# Fitting a helical minibinder to a PhnB-like domain

The binder in this story covers a patch of beta sheet and its flanking loops on a bacterial PhnB-like domain-containing protein. The sheet offers a mix of hydrophobic and polar side chains. Beside it lie a proline-rich loop and a short stretch where a helix runs out into another loop.

The target sequence: MPRISTYVNFPGNAEEAFLFYQSIFKTEFVNGIQRFGELPVDENQPPVPDSIQHMVLHIELPLLNDHILMASDAPAELGFSVSTGNNMHICVEPDSKEEAQRIFDGLSDGAVITMPIQDMFWGAYYGTLTDQFGINWMITFTAK

The starting design, a 64-residue minibinder: QSPKEIIEEAVTKKLTEEEYQETILLTLGSISELFRLGEKGKKEVNKYFNLLIKTYYNYKRQQQ

The two are predicted to dock like this:
Amino acid sequence: MPRISTYVNFPGNAEEAFLFYQSIFKTEFVNGIQRFGELPVDENQPPVPDSIQHMVLHIELPLLNDHILMASDAPAELGFSVSTGNNMHICVEPDSKEEAQRIFDGLSDGAVITMPIQDMFWGAYYGTLTDQFGINWMITFTAK
Amino acid sequence: QSPKEIIEEAVTKKLTEEEYQETILLTLGSISELFRLGEKGKKEVNKYFNLLIKTYYNYKRQQQ
């Protein structure tokens, strides 16, 4: 079955982000959290650095309609630099105004609200924000 | 050069910062896809995870 998923890199706080998203979308992680320190390292290789052992190697969270949000940490300790932009949004279209409000309010904790959720002239209940982790969201609901 | 060759060669190759970051992204993305395969991918995850860590230490040595 064809599908789309979203993959995001975090600088070391993917677990915090996904627990936050889980509390809002009310779904369960697919296969728990896979961490850097949980996989065996080859004989004769230096171990995973202590500072990153707890960080997320792989995590998946179903959002609406089984759209999977996935992530890995790309730790600064390994010399990787994660940056965020303003040009991509995850668009969430719940099936009621009440759910749109609830999800927007949840995501708003620690966010920069770029458009407060409100009735728009084209008939949608719509708002946008950048969440506390730098992810941009568009929440929209239109009655039939 | 295939993505597999890029990942495997990075463990010993002299890498620019750009090449290092591209390799890390490629390897993390590959590991993510292997997890999506479920049990089939698990053994391959360990291989690429170890290549990821080896690439880190190769690059770290270059920075000295």

All structures and binding outcomes here are computed predictions, not laboratory measurements.

Binder helix 2 crosses the sheet and reaches target L78, G79 and F80, while helix 3 follows the proline-rich loop, target L39 to P49. Each variant is made from the working design, the best so far, and compared with it. Mutations always refer to the binder.

## The edges of the interface

R36E, K54R and Y56A come first. R36 rests on target M70 near the like-charged R3, K54 forms a salt bridge with target D42, and Y56 leans on target L78. Edited this way, the binder is predicted to bind less strongly. No reliable bound structure emerges to show which mutation is responsible.

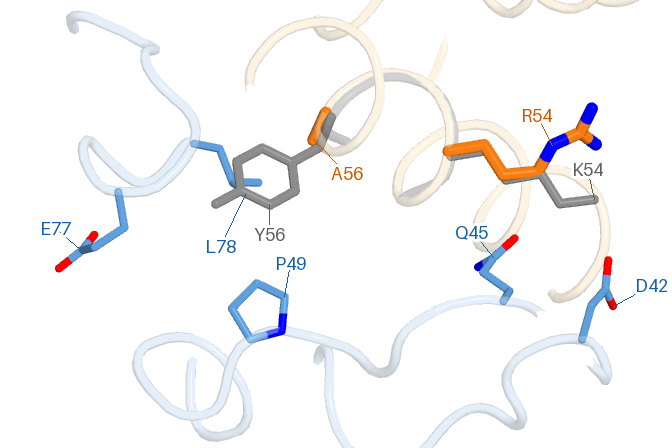
Y56A and K54R, laid onto the earlier design's pose near target D42, Q45 and L78, with old side chains gray, new ones orange and target residues blue. Here and below, any dashes link polar atoms that lie close in one sampled model; the text follows the consensus of the predictions, so the two can differ.

Y20L replaces a tyrosine that hydrogen-bonds to the backbone of target L78, and F35G removes a ring lying against target Q34, L57 and H58. In the prediction, this variant underperforms the working design. Its placement is uncertain, but lost aromatic packing and a helix loosened by glycine are plausible costs.

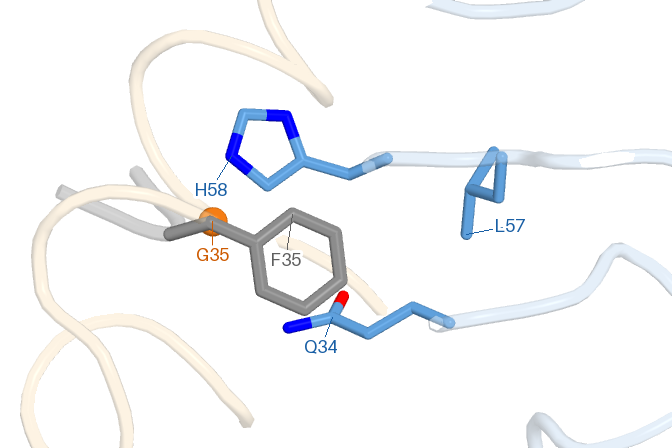
F35G beside target Q34, L57 and H58.

K54A and Y56A trim away the salt bridge to target D42 and the ring on target L78. This variant is predicted to bind far more strongly, and becomes the working design. A54 only grazes target Q45, while A56 still meets target L78. Elsewhere, binder Q21 and N50 gain hydrogen bonds to target S81 and Q45 respectively, and I24 reaches target F80. Less bulk may let the helices settle better, though neither mutation can take sole credit.

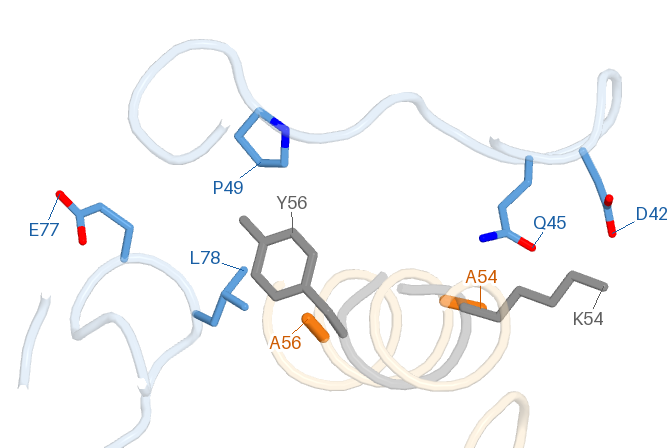
Y56A and K54A with target D42, Q45 and L78.

## Along the proline-rich loop

F49I alters a ring nestled among target F36, L39, V48 and L57, and A56M lengthens the side chain on target L78. The expected effect on affinity is severely detrimental. The binder has no well-defined position, perhaps because branched isoleucine cannot fill the phenylalanine's space.

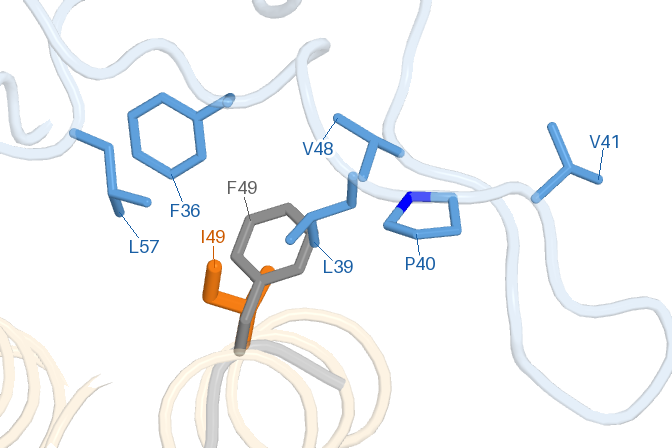
F49I among target F36, L39, V48 and L57.

Next come N50Y and Y57R. N50 hydrogen-bonds to target Q45 and the backbone of P40 and D42. Y57 lies against target P46 and P49 and bonds to the backbone of P47. Carrying both mutations, the binder forms a much weaker predicted interaction. With no dependable structure, disruption of these bonds is only a likely explanation.

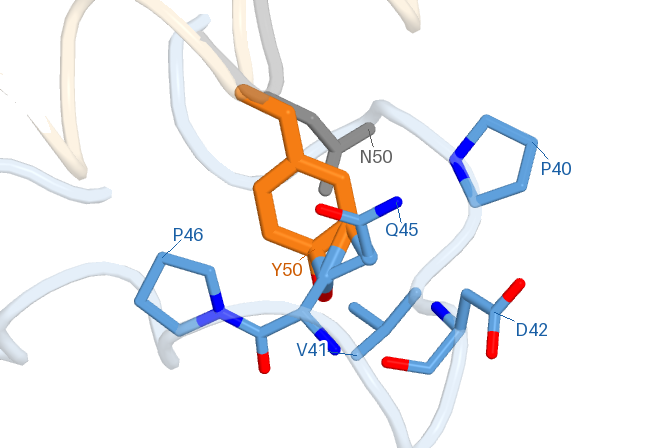
N50Y beside target P40, V41, D42 and Q45.

Q21H changes a glutamine bonded to the backbone of target G79 and S81. With it come F49L, in the hydrophobic pocket, and A56Q, on target L78. The prediction places this variant far below the working design, with no clear binding mode. Leucine may be a poor substitute for a flat ring, but the other mutations could also hurt.

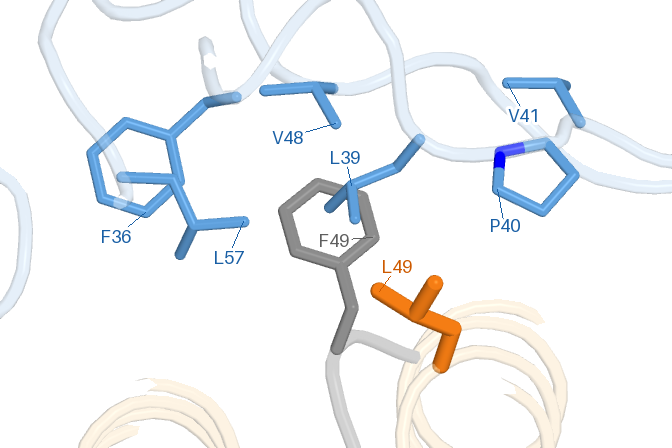
F49L among target F36, L39, V48 and L57.

V45M enlarges a residue that just brushes target L39, alongside N50Y and Y57R at the loop's hydrogen-bonding partners. With these mutations, the binder is expected to bind much less strongly. Its position is unresolved, and methionine evidently does not rescue the other two.

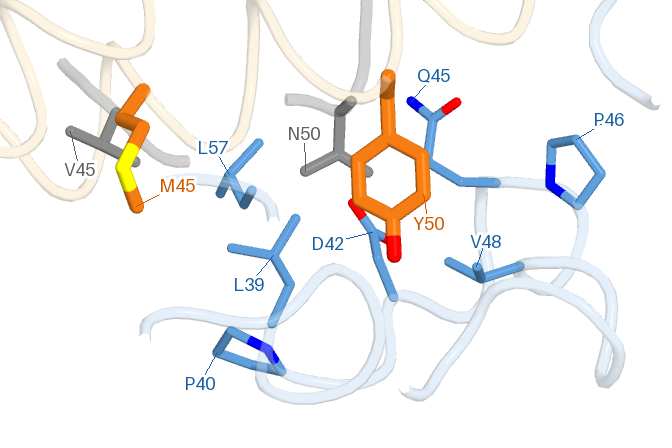
N50Y and V45M near target L39, P40, D42 and Q45.

## Across the sheet and its borders

Q21K, L28K and N46Q change residues that touch target F80, A74 and P40 respectively. As modelled, the variant falls far short of the working design and finds no convincing fit. Lysine at position 28 may put a charge where water cannot easily reach it.

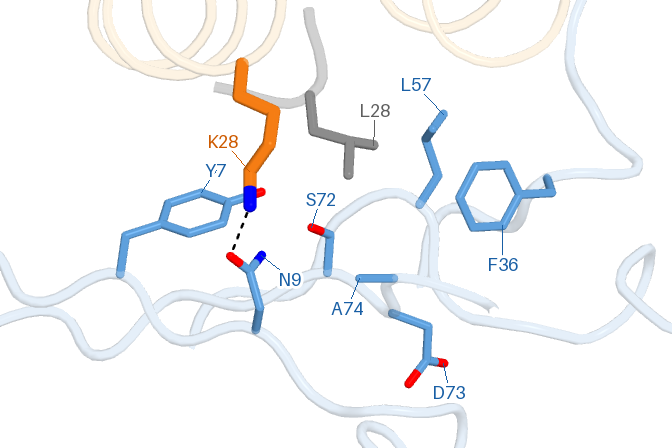
L28K near target Y7, S72 and A74.

F35Y adds a hydroxyl to the ring on target L57 and H58, I53Y enlarges the residue on target V48, and A54Q extends one close to target Q45. Predicted binding is much weaker than the working design's. Y35 keeps its partners, Q54 meets target Q45, and Y53 hydrogen-bonds to the backbone of target P46 and P47. However, binder N50 loses its bonds to target Q45, and Y57 its bond to target P47. The new contacts may displace more useful ones.

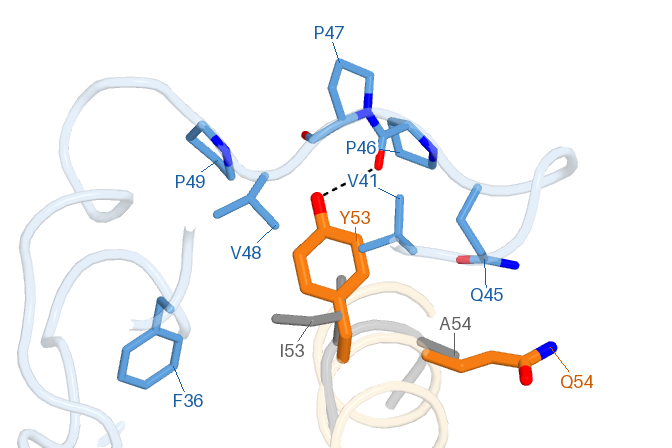
I53Y and A54Q with target Q45, P46, P47 and V48.

Y20S shortens the tyrosine on target L78, S32H enlarges a serine that touches target Y7 and bonds to H58, and R36K keeps a positive charge near target R3. The computed effect on affinity is strongly detrimental. No trustworthy complex results, though crowding of the sheet by histidine is one possible cause.

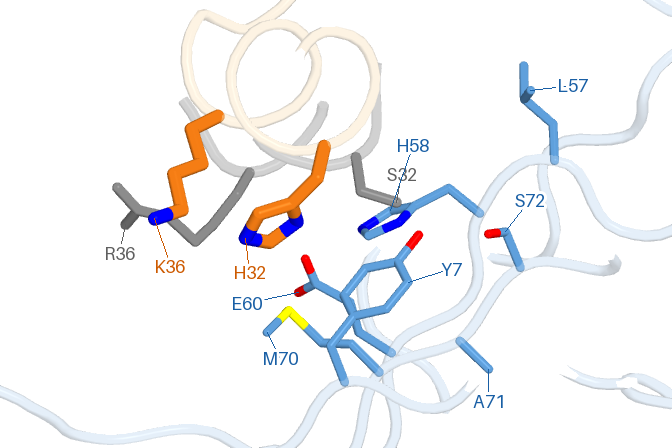
S32H and R36K over target Y7, H58, E60 and M70.

F35K and Y57K replace the rings on target L57 and P46 respectively, and A56L adds bulk on target L78. With all three, the modelled interaction is far weaker and its geometry unclear. Flexible, charged lysines probably cannot reproduce the packing of aromatic rings.

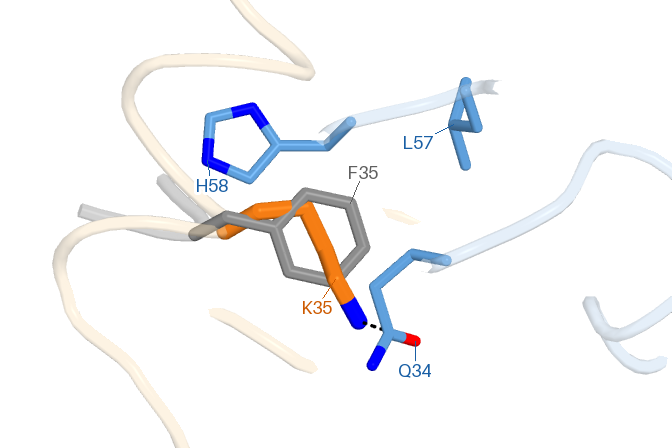
F35K beside target Q34, L57 and H58.

I31L reshapes a contact with target L57, and F49W enlarges the ring in the neighboring pocket. The pair ranks far below the working design in predicted binding, with no settled placement. Tryptophan may be too large, although I31L is not tested alone.

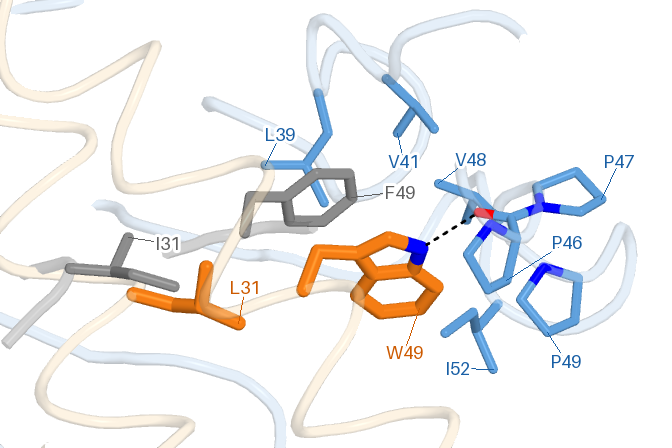
F49W and I31L near target L39, V41 and V48.

L25F and L28W put aromatic rings where leucines meet target F80 and A74. So altered, the binder is predicted to bind much less strongly. It cannot be placed reliably, possibly because the extra bulk holds helix 2 off the surface.

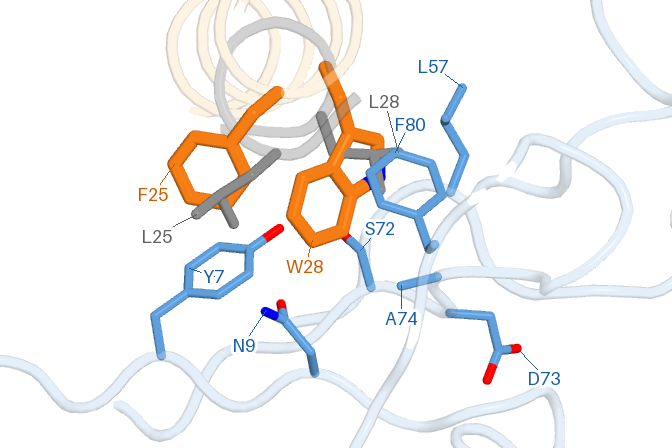
L28W and L25F near target Y7, A74 and F80.

Q21K and N50Y replace the amides bonded to the target backbone at G79 and S81, and at P40 and D42. The variant underperforms the working design in the prediction. K21 scarcely reaches target G79, Y50 simply rests on target Q45, and binder Y20 loses its packing. Binder I24 and L28 gain contacts, but these seem not to repay the missing hydrogen bonds.

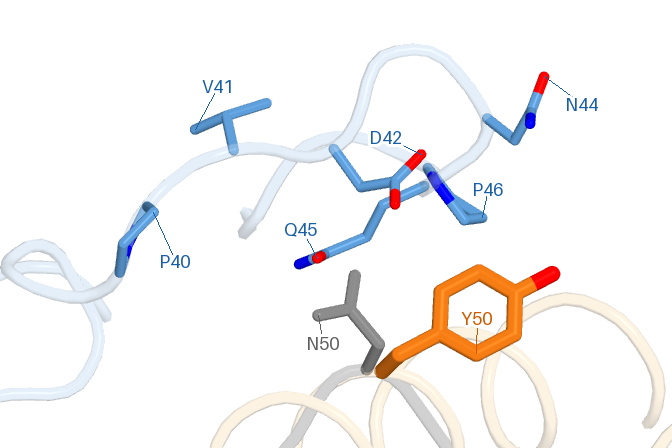
N50Y with target P40, D42 and Q45.

## Helix 2 on the strands, helix 3 on the loop

R36F replaces the arginine near target R3, L37K changes a residue with no lasting target contact, and A56Y restores the tyrosine on target L78. The predicted effect on affinity is beneficial, and all three enter the working design. Binder F36 spreads over target R3, E60, I68 and M70, Y56 touches target P49 and L78, and K37 still has no steady partner. Binder S32 gains a hydrogen bond to target Y7, while Q21 loses its bond to target S81. Trading charge repulsion for packing is an appealing explanation, though R36F is not isolated.

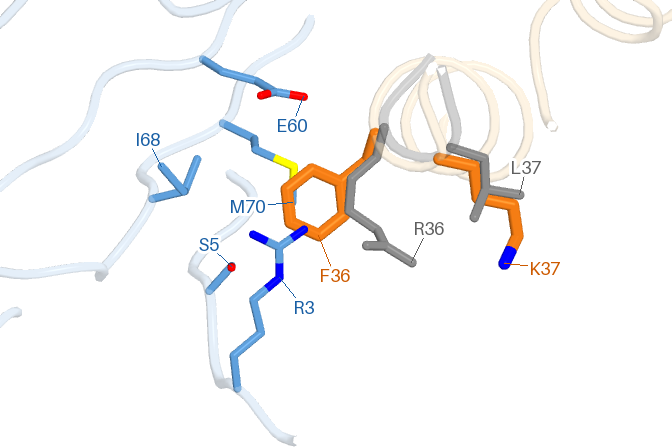
R36F and L37K with target R3, E60, I68 and M70.

N50R, A54V and Y57F all face the proline-rich loop. N50 bonds to target P40 and D42, the backbone of A54 to target Q45, and Y57 to target P47. Carrying these mutations, the binder makes a far weaker predicted interaction, with no credible pose. Arginine may overshoot asparagine's reach, and phenylalanine lacks tyrosine's hydrogen-bonding hydroxyl.

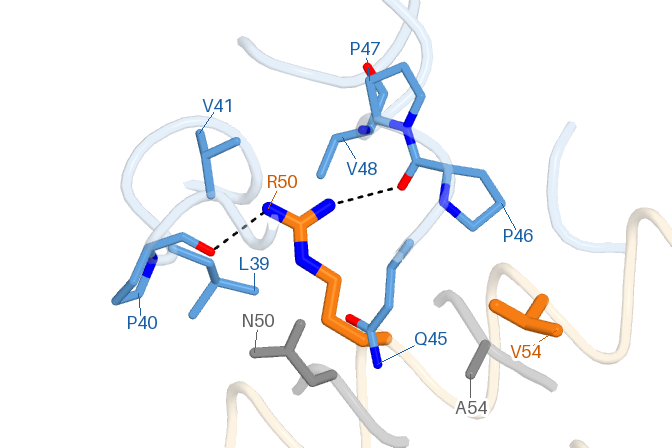
N50R and A54V along target P40, V41, Q45 and P47.

G29P and V45A change residues that only skim target Y7 and L39 respectively. The prediction puts this variant above the working design, so both mutations are kept. P29 now sits against target Y7, A45 has no steady contact, and binder F35 reaches target L39, while S32 gives up its bond to target Y7. Proline usually strains a helix, but here its fit against an aromatic ring may outweigh that cost. The smaller A45 could also make room for F35.

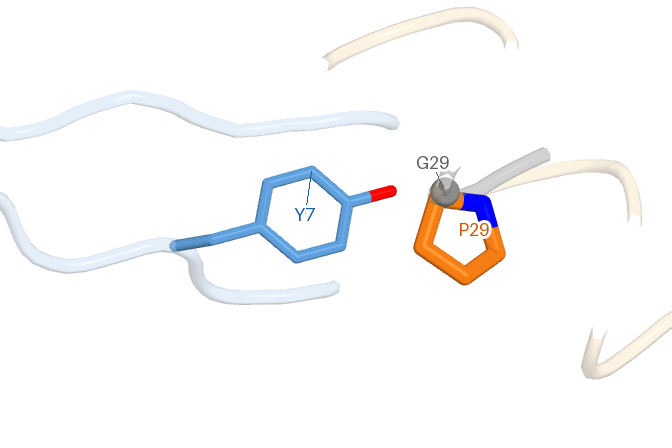
G29P beside target Y7.

## The two flanking loops

I24N makes the contact with target G79 and F80 polar, and I53V shortens the residue on target Q45 and V48. With this pair, the binder is expected to bind far less strongly. N24 still touches target F80 and bonds to the backbone of L78, and V53 keeps its partners. Binder Y56 loses a hydrogen bond to target E77, and Y57 slips off target P49. Reduced hydrophobic burial may matter, but the contacts do not fully explain so large a drop.

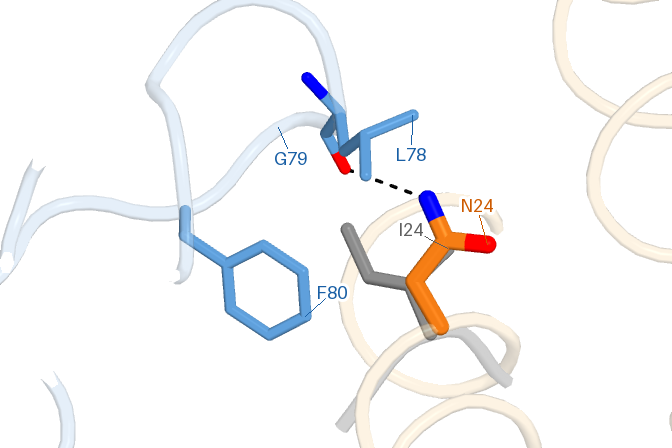
I24N beside target L78, G79 and F80.

I24Y enlarges the residue on target G79 and F80, N50Y replaces the amide bonded to target P40 and D42, and I53V trims the contact with target V48. In the model, this variant badly underperforms the working design and has no clear bound arrangement. N50Y is a reasonable suspect, since every variant containing it loses ground.

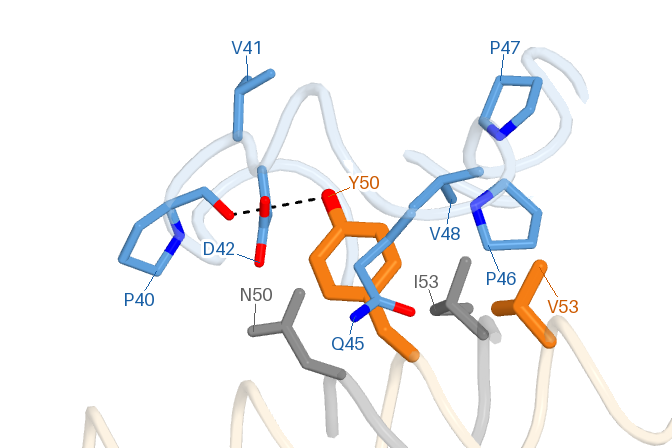
N50Y and I53V along target P40, D42, Q45 and V48.

## The whole interface

The best design overall carries G29P, R36F, L37K, V45A and K54A, with position 56 back at its original tyrosine. It is predicted to bind far better than the start, and its interface is modelled with confidence.

Its sequence: QSPKEIIEEAVTKKLTEEEYQETILLTLPSISELFFKGEKGKKEANKYFNLLIATYYNYKRQQQ

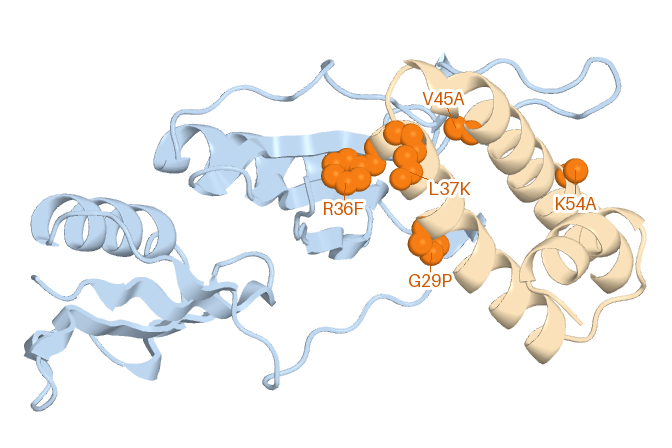
The final complex, with the target pale blue, the binder pale orange and side chains that differ from the start as orange spheres.

What does this target want from a binder? Mutations always arrive in groups here, so preferences at single positions are inferences. Over the sheet, the predictions favor a closely fitted, mostly hydrophobic face: aliphatic L28 and I31, compact P29 and S32 against target Y7, and phenylalanines at binder positions 35 and 36. Around target L78 to F80, they favor nonpolar I24 and L25, with Y20 and Q21 bonding to the target backbone.

Along the proline-rich loop, they favor binder F49 in the hydrophobic pocket, I53 beside it, and N50 and Y57 holding the target backbone. Alanine suits position 54, where the salt bridge appears dispensable, and position 45 can be small too. Position 56 accepts alanine or tyrosine, depending on context.

The predictions argue against reshaping binder F49, putting larger residues in place of N50, and introducing charge at hydrophobic contacts such as L28 and F35. They also caution against adding bulk just to gain contacts, which can cost the hydrogen bonds already holding the loop.